# Designing a minibinder for a Mortierellaceae oxidoreductase

The target was an NADP-dependent oxidoreductase domain-containing protein from Mortierellaceae, possibly just one domain of it.

Target sequence: MTGCMTFGPEGGGARVKTNEGATEIISAFRSYGHTALDTARIYTDGNTEKMMGELDLQGLTIDTKCFPLQLGGLQAAKVKHSLQESLEALKTDKVHVFYLHAPDYATPIEETLKAVDELYREGKFEVFGLSNYPAWVVAQIHYLCKTNGYVVPTVYQGTL

The starting minibinder, 64 residues long: HLDFFRFFIDDMADPYYDPENRVLVFRMRMRGVDDGEVRRFTVTVIIFFYDDGSITYRTIIEEN

Backbone model:
């Protein structure tokens, strides 16, 4: 799997600015045996996912992330809105891994986890992931999901 | 700290509470993949409860 953080014609961190350039990089990733493209709603101010939606992804699956832009940013409605925006930009009905990109300690965690589970049951993603969470919160989330019958996180991205 | 592009959380044991020492223990089995190599870890999270209602925590990472 590989990161698409720099794809986009404009926005913060954009370095691969053309569809042709991005296609060449995706072809190279595929030639090295990668099977998934790692992106996020916030990459290049949303332009990464928009560009990816214009490309032939050559059979690679998509992993994306919801970032809490401010306190309360992982409230149920905001998590659902973020994934809806990602799916619209990517021009797809489903992603493979859906990450919570970073913690939002201002939202009750059970509210966020219920919203994630609802998106999972609607078929919007296949695997729940966490990124930039401390290990004790990862353990807490896993336990809460298990005991509530919610989709449990099985993937972590970042330093642990 | 571990720093891999991606970890898989393969399993987490039911948490254990030790009332004598007032600790809650979580233990996770994780895999890190680095350039095709799989490395396996046991990640133990210990939460310490104090009489004043405060907590601290410690994370222990052991490669298997």
């Amino acid at each position: 799997m590989t990161g698409c953080m720099t794809f986009g014609p404009e926005g913060g961190g954009a370095r691969v600015k053309t569809n042709e350039g991005a296609t060449e990089i995706i072809s190279a990733f595929r030639s090295y045996g990668h099977t998934a493209l790692d992106t996020a709603r916030i990459y290049t101010d949303g332009n990464t996912e928009k560009m990816m939606g214009e490309l032939d992804l050559q059979g690679l699956t998509i992993d994306t992330k919801c970032f809490p832009l401010q306190l309360g940013g992982l409230q149920a409605a905001k998590v659902k809105h973020s994934l809806q925006e990602s799916l619209e930009a990517l021009k797809t009905d489903k992603v493979h891994v859906f990450y919570l990109h970073a913690p939002d300690y201002a939202t009750p965690i059970e509210e966020t986890l219920k919203a994630v589970d609802e998106l999972y049951r609607e078929g919007k993603f296949e695997v729940f992931g966490l990124s930039n969470y401390p290990a004790w919160v990862v353990a807490q989330i896993h336990y809460l999901c298990k005991t509530n019958g919610y989709v449990v996180p099985t993937v972590y991205q970042g330093t642990l | 700290h571990l720093d891999f592009f991606r970890f898989f959380i393969d399993d987490m044991a039911d948490p254990y509470y030790d009332p004598e020492n007032r600790v809650l223990v979580f233990r996770m089995r994780m895999r890190g993949v680095d350039d095709g190599e799989v490395r396996r870890f046991t990640v133990t999270v210990i939460i310490f409860f104090y009489d004043d209602g405060s907590i601290t925590y410690r994370t222990i990472i052991e490669e298997n």

The target's site combined a helical face, including Ala135, Trp136, Ala139, His142, Tyr143 and Lys146, with a strand and its flanking loops, from Pro153 to Leu160. Its Met1, Asp63 and Tyr99 lay on nearby strands. The binder initially paired its first strand with the target's Thr154 and Tyr156 and laid its sheet against the helix.

Each variant introduced swaps into the template, meaning the best binder so far. All structures, and every gain, loss or lack of change described here, were computed rather than measured.

## 1. D3K, F4W, R6I, F26I

Together, D3K, F4W, R6I and F26I were predicted to weaken binding greatly. On the binder's first strand, Arg6 had formed a salt bridge with target Asp63 and a hydrogen bond to Tyr99, neither of which isoleucine could supply. On its third strand, Ile26 kept target Ala139 but lost Tyr143. These losses probably mattered more than the loop swaps, which removed only glancing contacts.

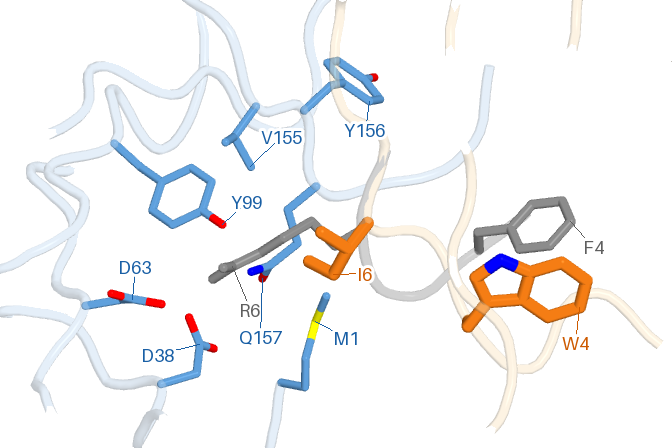
R6I and F4W, with old side chains gray, new ones orange, and target residues, including Met1, Asp63 and Tyr99, blue. The close-ups each come from a single predicted structure, whose polar contacts are dashed; the text goes by what most predictions agree on, which may be fewer bonds.

## 2. L2R, D3Q, F5I, Y57W

With L2R, D3Q, F5I and Y57W, the modelled interface deteriorated. Binder Ile5 gave up the phenylalanine's contacts with target Met1 and Asp38 but gained a backbone hydrogen bond with Gly158. Binder Gln3 settled against target Thr159, Trp57 stayed on target Trp136, and Arg2 found no partner. This mixed exchange revealed no clear cause.

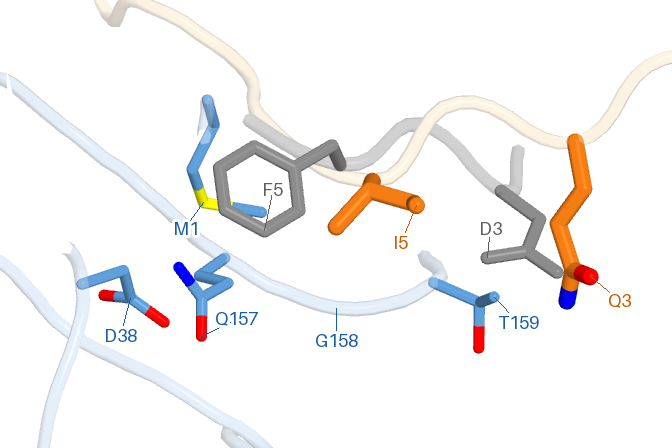
F5I and D3Q, shown with target Met1, Asp38, Gly158 and Thr159.

## 3. F5N, F49Y

The variant carrying F5N and F49Y was predicted to bind more tightly and became the template. The smaller, polar Asn5 only grazed target Met1 and Gln157, while position 49, on the binder's fourth strand, remained out of steady contact. Elsewhere, binder Phe26 and Ile47 both reached target Gln140. The sheet may have settled better against the helix, though neither swap could be credited alone.

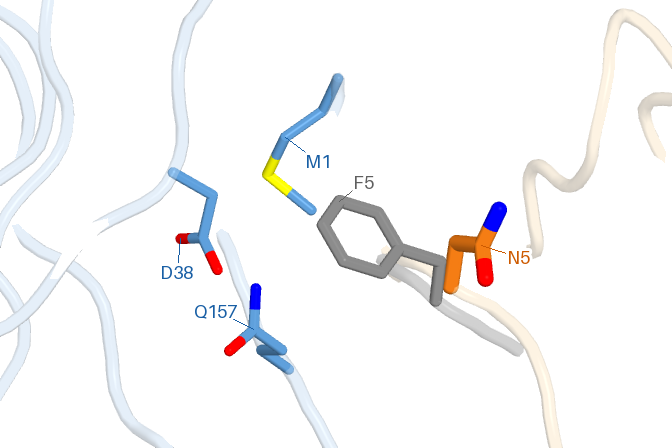
F5N beside target Met1, Asp38 and Gln157.

## 4. R6A, I47T

R6A and I47T were predicted to weaken binding. Alanine removed the salt bridge to target Asp63 and the hydrogen bond to Tyr99, and binder Thr47 lost target Gln140. A backbone bond from binder Leu2 to target Leu160 also vanished, as did the contact of binder Ile55 with target Trp136. The missing arginine was again a plausible contributor.

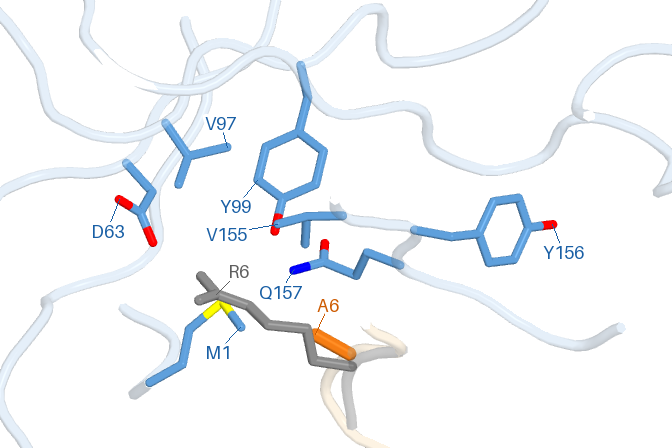
R6A among target Asp63, Tyr99, Val155 and Tyr156.

## 5. F7N, F8Y, F26D, Y57R

After F7N, F8Y, F26D and Y57R, the modelled interface deteriorated severely. The binder could not be placed reliably, so its new contacts were unknown. Previously, its Phe7 had rested on target Tyr156 and Leu160, its Phe26 on Ala139, Gln140 and Tyr143, and its Tyr57 on Trp136. Replacing those rings with polar or charged groups probably removed too much hydrophobic surface.

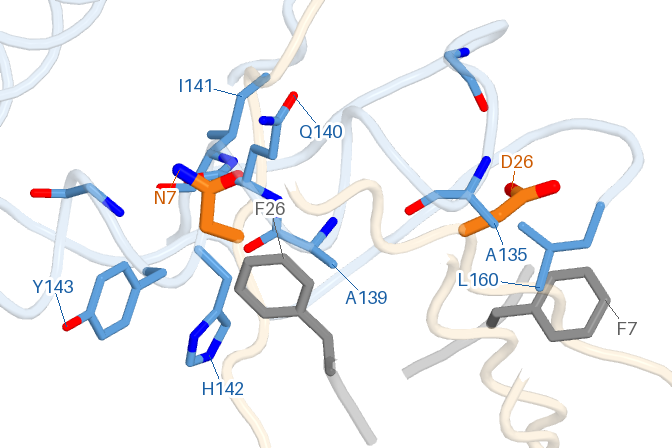
F7N and F26D laid onto the earlier design's pose, with target Ala139, Gln140, Tyr143 and Leu160.

## 6. F4Y, M12L, F26Y, Y57T

The swaps F4Y, M12L, F26Y and Y57T were predicted to strengthen binding, and all were carried forward. Binder Leu12 kept the methionine's place against target Ala139, His142 and Tyr143, where a less flexible hydrophobic chain may have fitted well. Binder Tyr26 and Thr57 also retained their predecessors' partners, while Tyr4 had no lasting contact. Binder Ile47 gained target Trp136, and Arg6 slipped off target Met1. No single swap was isolated.

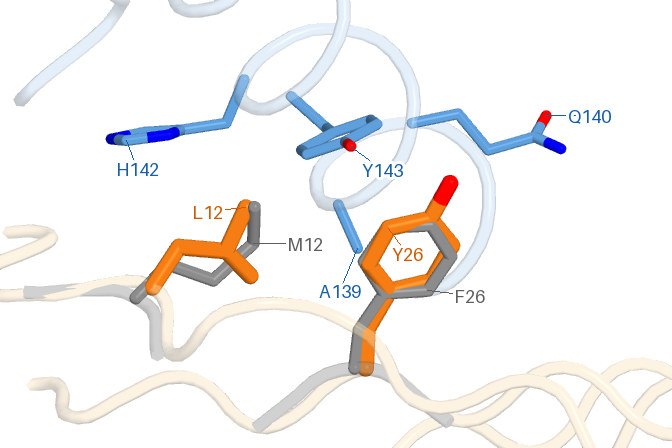
M12L and F26Y against target Ala139, Gln140, His142 and Tyr143.

## 7. R6K, Y26L, M28F

Combining R6K, Y26L and M28F gave a variant predicted to bind much more weakly. Lys6 preserved the salt bridge with target Asp63, and Phe28 still met target Val138 and Ala139. Leu26, however, lost target Gln140 and Tyr143, and binder Ile47 also left Gln140. Like isoleucine earlier, leucine seemed a poor substitute for a ring at position 26, although the other swaps may have contributed.

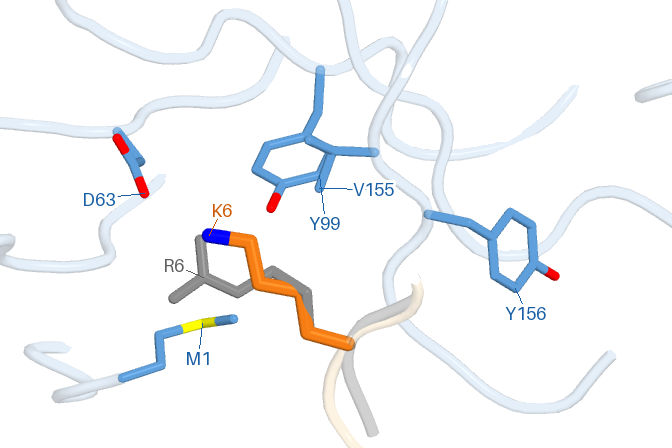
R6K with target Met1, Asp63, Tyr99 and Val155.

## 8. F8Y, Y26F

F8Y and Y26F left predicted binding about the same, so the template stayed. Binder Tyr8 lay against target Val155 as phenylalanine had, and Phe26 kept target Ala139, Gln140 and Tyr143. At both positions, the hydroxyl appeared to matter little.

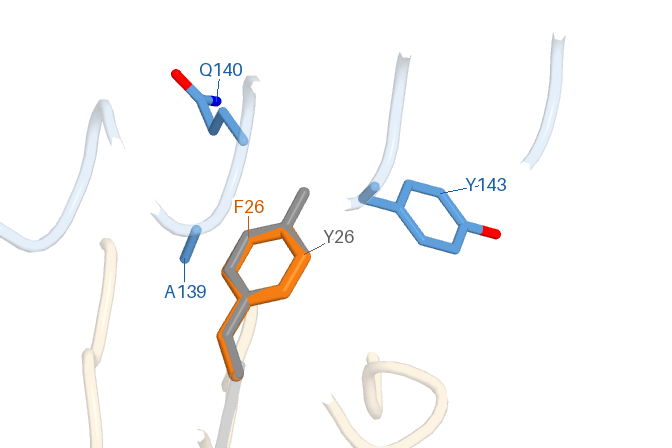
Y26F facing target Ala139, Gln140 and Tyr143.

## 9. F8D, T59F

With F8D and T59F, predicted binding weakened sharply. Binder Phe8 had covered target Val155, whereas the short, charged aspartate only skimmed it and Thr154. On the binder's fifth strand, Phe59 kept target Ala135 and added Leu160. Losing hydrophobic cover over the valine was a likely cost, but the extra bulk at position 59 could not be excluded.

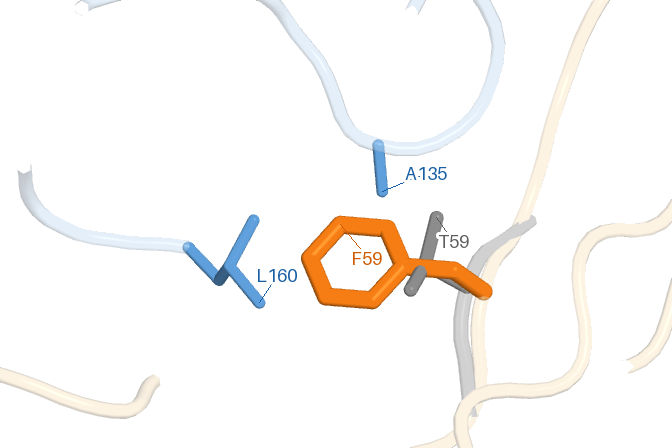
T59F with target Ala135 and Leu160.

## 10. H1S, I46Y, I55F

H1S, I46Y and I55F made no appreciable difference to predicted binding and were not kept. Binder Ser1 brushed target Thr159, and position 46 stayed outside the interface. Phe55 took over the isoleucine's contact with target Trp136. Binder Ile47 lost that tryptophan while Arg6 regained target Met1, changes that may have offset each other.

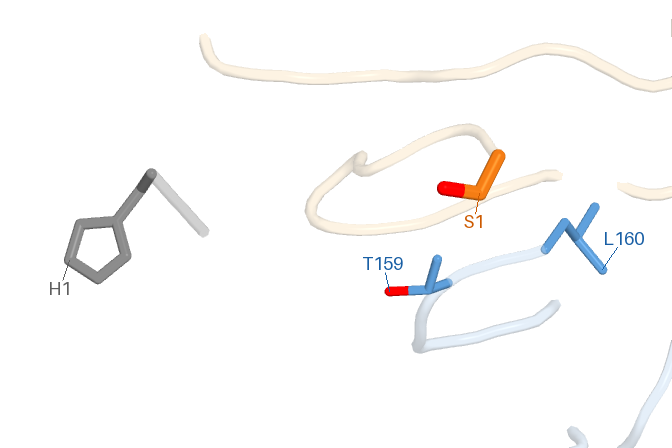
H1S near target Thr159 and Leu160, with the old binder laid onto the new pose.

## 11. V25T, Y26F

Under V25T and Y26F, the modelled interface was essentially unchanged, and the template stood. Neither valine nor threonine at binder position 25 steadily engaged the target. Phe26 again held target Ala139, Gln140 and Tyr143, supporting the idea that either ring suited this patch.

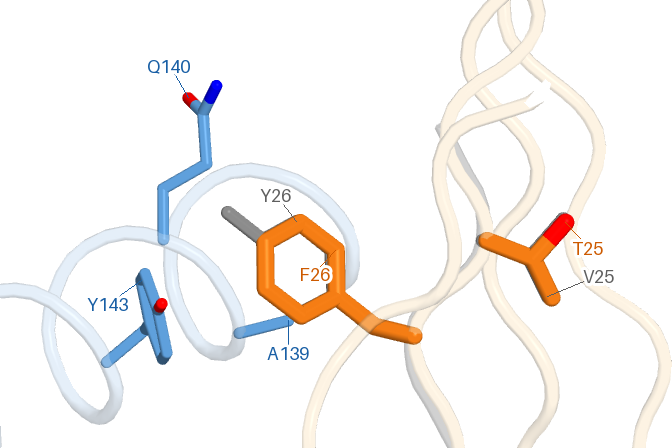
Y26F and V25T, shown with target Ala139, Gln140 and Tyr143.

## 12. L12E, P15M, T57V

The L12E, P15M and T57V variant was predicted to bind far more weakly. Glu12 abandoned the leucine's seat on target Ala139 and Tyr143, only grazing His142 and Lys146. Binder Met15 and Val57 kept their respective target partners, Tyr143 and Trp136. New hydrogen bonds formed nearby, but binder Asp14 lost its salt bridge to target Lys146, and Tyr26 and Val45 on the binder lost some helix contact. A charge at position 12 plausibly unsettled this largely hydrophobic patch.

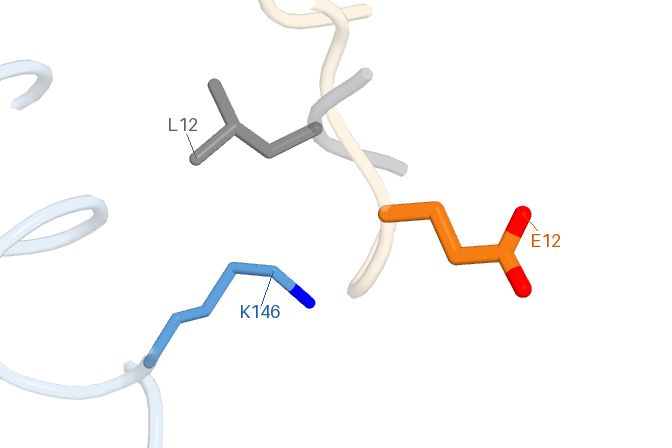
L12E near target Lys146, with the old binder laid onto the new pose.

## 13. I9T, P15F

I9T with P15F made the modelled interface deteriorate drastically, leaving no trustworthy binding arrangement. In the template, Ile9 had met target Thr154 through both its side chain and a backbone hydrogen bond, while Pro15 rested on target Tyr143. Threonine may have offered too little nonpolar surface, or removing proline may have loosened the binder's loop.

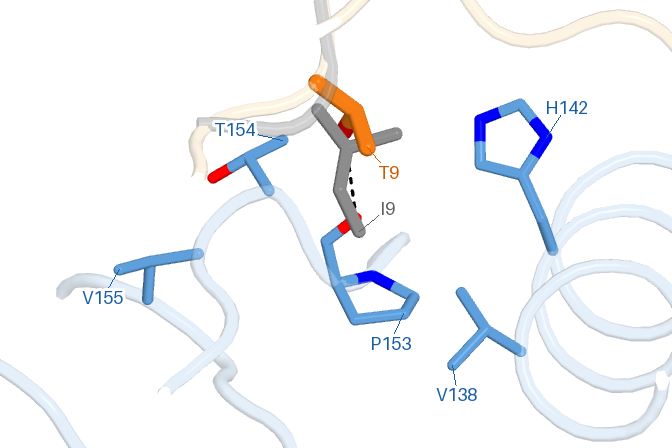
I9T with target Val138, His142, Pro153, Thr154 and Val155.

## 14. N5R, F7Y, L12E

N5R, F7Y and L12E were predicted to weaken binding. Arg5 gained a backbone bond with target Gly158, and Tyr7 kept its bond with target Tyr156 but lost Leu160. This time Glu12 hydrogen-bonded to target His142, Tyr143 and Lys146, though it no longer nestled against Tyr143. Those bonds perhaps failed to repay the cost of taking a carboxylate out of water. Binder Ile47 and Ile61 also lost contacts.

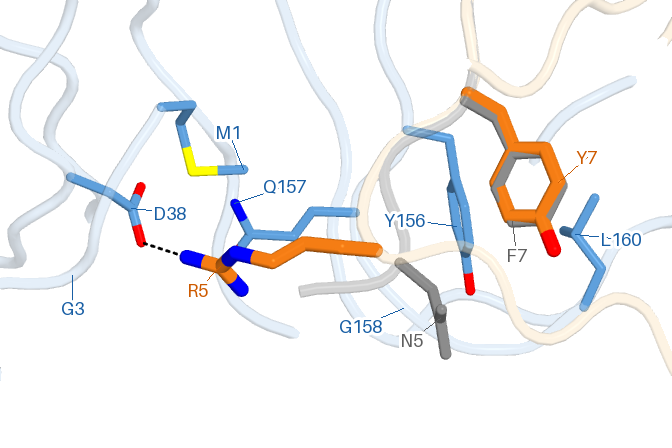
F7Y and N5R alongside target Tyr156, Gln157, Gly158 and Leu160.

## 15. Y4F, N5F, L12F, T57Y

Introducing Y4F, N5F, L12F and T57Y led to weaker predicted binding. Phe12 retained the leucine's partners, Phe5 met target Met1 and Thr2, Phe4 brushed target Gly158, and Tyr57 stayed on target Trp136. However, binder Met28 lost target Val138, and binder Ile47 lost Trp136. The larger rings may have held the sheet away from the helix, although these swaps also reversed parts of earlier improvements.

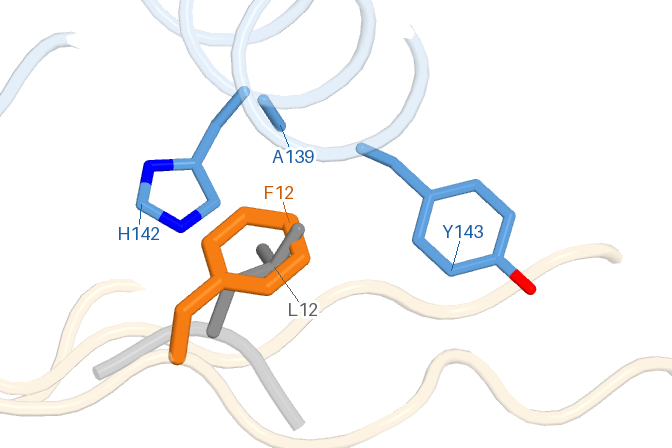
L12F against target Ala139, His142 and Tyr143.

## 16. Y4H, L12A, D14E, P15L

With Y4H, L12A, D14E and P15L, the binder was predicted to bind more weakly. Ala12 fell short of target Ala139 and Tyr143, and Leu15 lost the proline's contact with that tyrosine. Glu14 kept the negative charge but not the salt bridge to target Lys146, suggesting that geometry mattered too. His4 only skimmed target Gly158, and scattered new contacts apparently did not compensate.

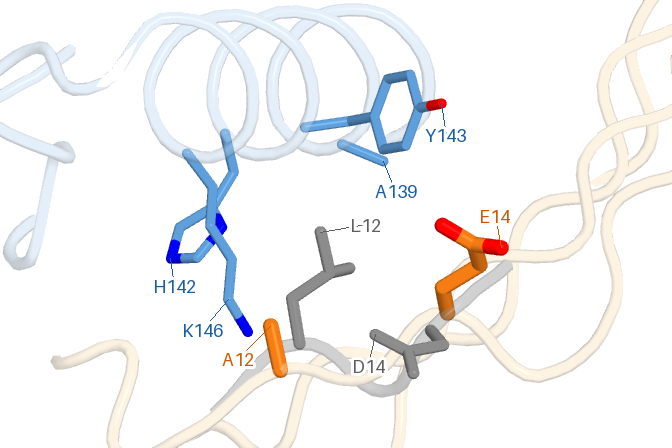
L12A and D14E with target Ala139, His142, Tyr143 and Lys146.

## 17. N5R, F7Y, V45N

N5R, F7Y and V45N had a roughly neutral predicted effect and were not adopted. Arg5 again bonded to the backbone of target Gly158, and Tyr7 preserved the phenylalanine's contacts. Asn45 stayed against target Ala135 and Trp136 and added hydrogen bonding to their backbone, which may have accommodated its polar amide. Since variant 14 shared N5R and F7Y, the comparison pointed toward L12E as the liability there.

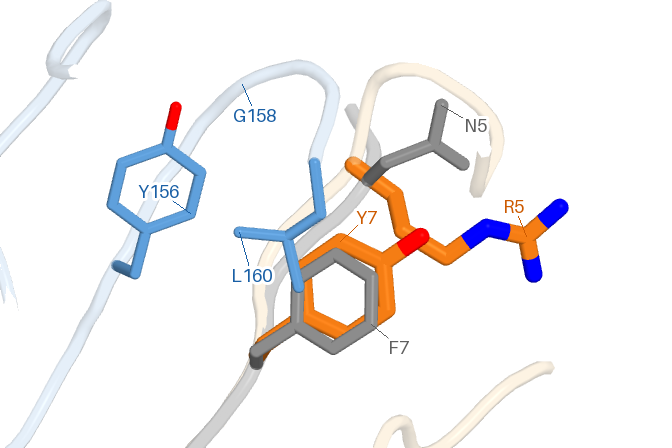
F7Y and N5R beside target Tyr156, Gly158 and Leu160.

## 18. F7Y, S54T, I55F

With F7Y, S54T and I55F, the modelled interface improved, making this variant the template. Tyr7 retained only its backbone bond with target Tyr156, Phe55 lay against target Trp136, and Thr54 made no steady contact. Binder Ile47 and Ile61 lost contacts, but Leu2 gained target Leu160, and Tyr4 hydrogen-bonded to target Gln157 and leaned on Gly158. A better-seated N-terminus may explain the gain. F7Y and I55F had each appeared in neutral variants, so either S54T or the combination could have been responsible.

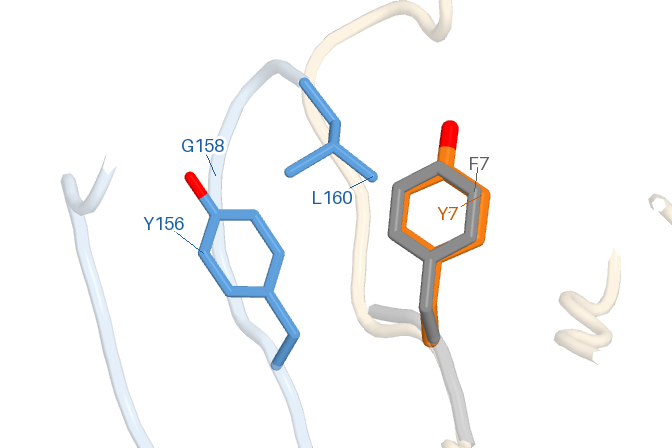
F7Y with target Tyr156, Gly158 and Leu160.

## The resulting design and what the target wants

Variant 18 was the best overall and was predicted to bind far more tightly than the start, with a confidently modelled interface. It carried F4Y, F5N, F7Y, M12L, F26Y, F49Y, S54T, I55F and Y57T.

Final sequence: HLDYNRYFIDDLADPYYDPENRVLVYRMRMRGVDDGEVRRFTVTVIIFYYDDGTFTTRTIIEEN

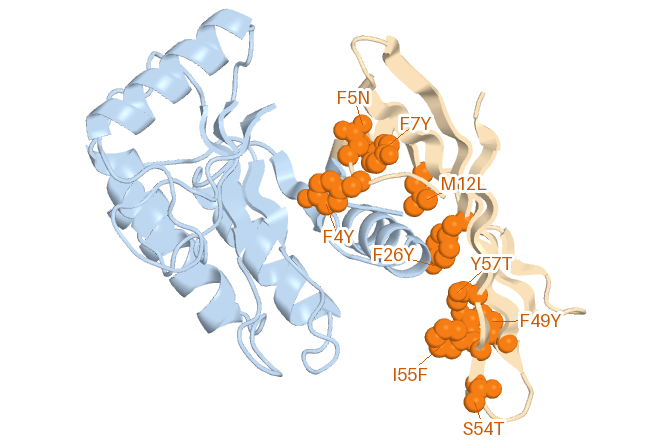
The final complex, with the target pale blue, the binder pale orange, and side chains that differ from the start as orange spheres.

Along the target's strand, the predictions favored backbone pairing from binder positions 2, 5, 7 and 9 to target Leu160, Gly158, Tyr156 and Thr154, respectively. The preferred binders had asparagine at 5, arginine at 6 opposite target Asp63, an aromatic ring at 7, another at 8 over target Val155, and isoleucine at 9.

On the helix, they favored leucine at binder position 12, phenylalanine or tyrosine at 26, and proline at 15, all around target Tyr143, with binder Asp14 bridging to target Lys146. Binder Met28, Val45, Phe55, Thr57 and Thr59 covered the target from Ala135 to Ala139.

Because swaps came in groups, the cautions remained inferences. The predictions disfavored variants that replaced binder Arg6 or Pro15, removed the ring at 26, made position 12 much smaller or larger, or put an acidic side chain at the hydrophobic positions 8, 12 or 26.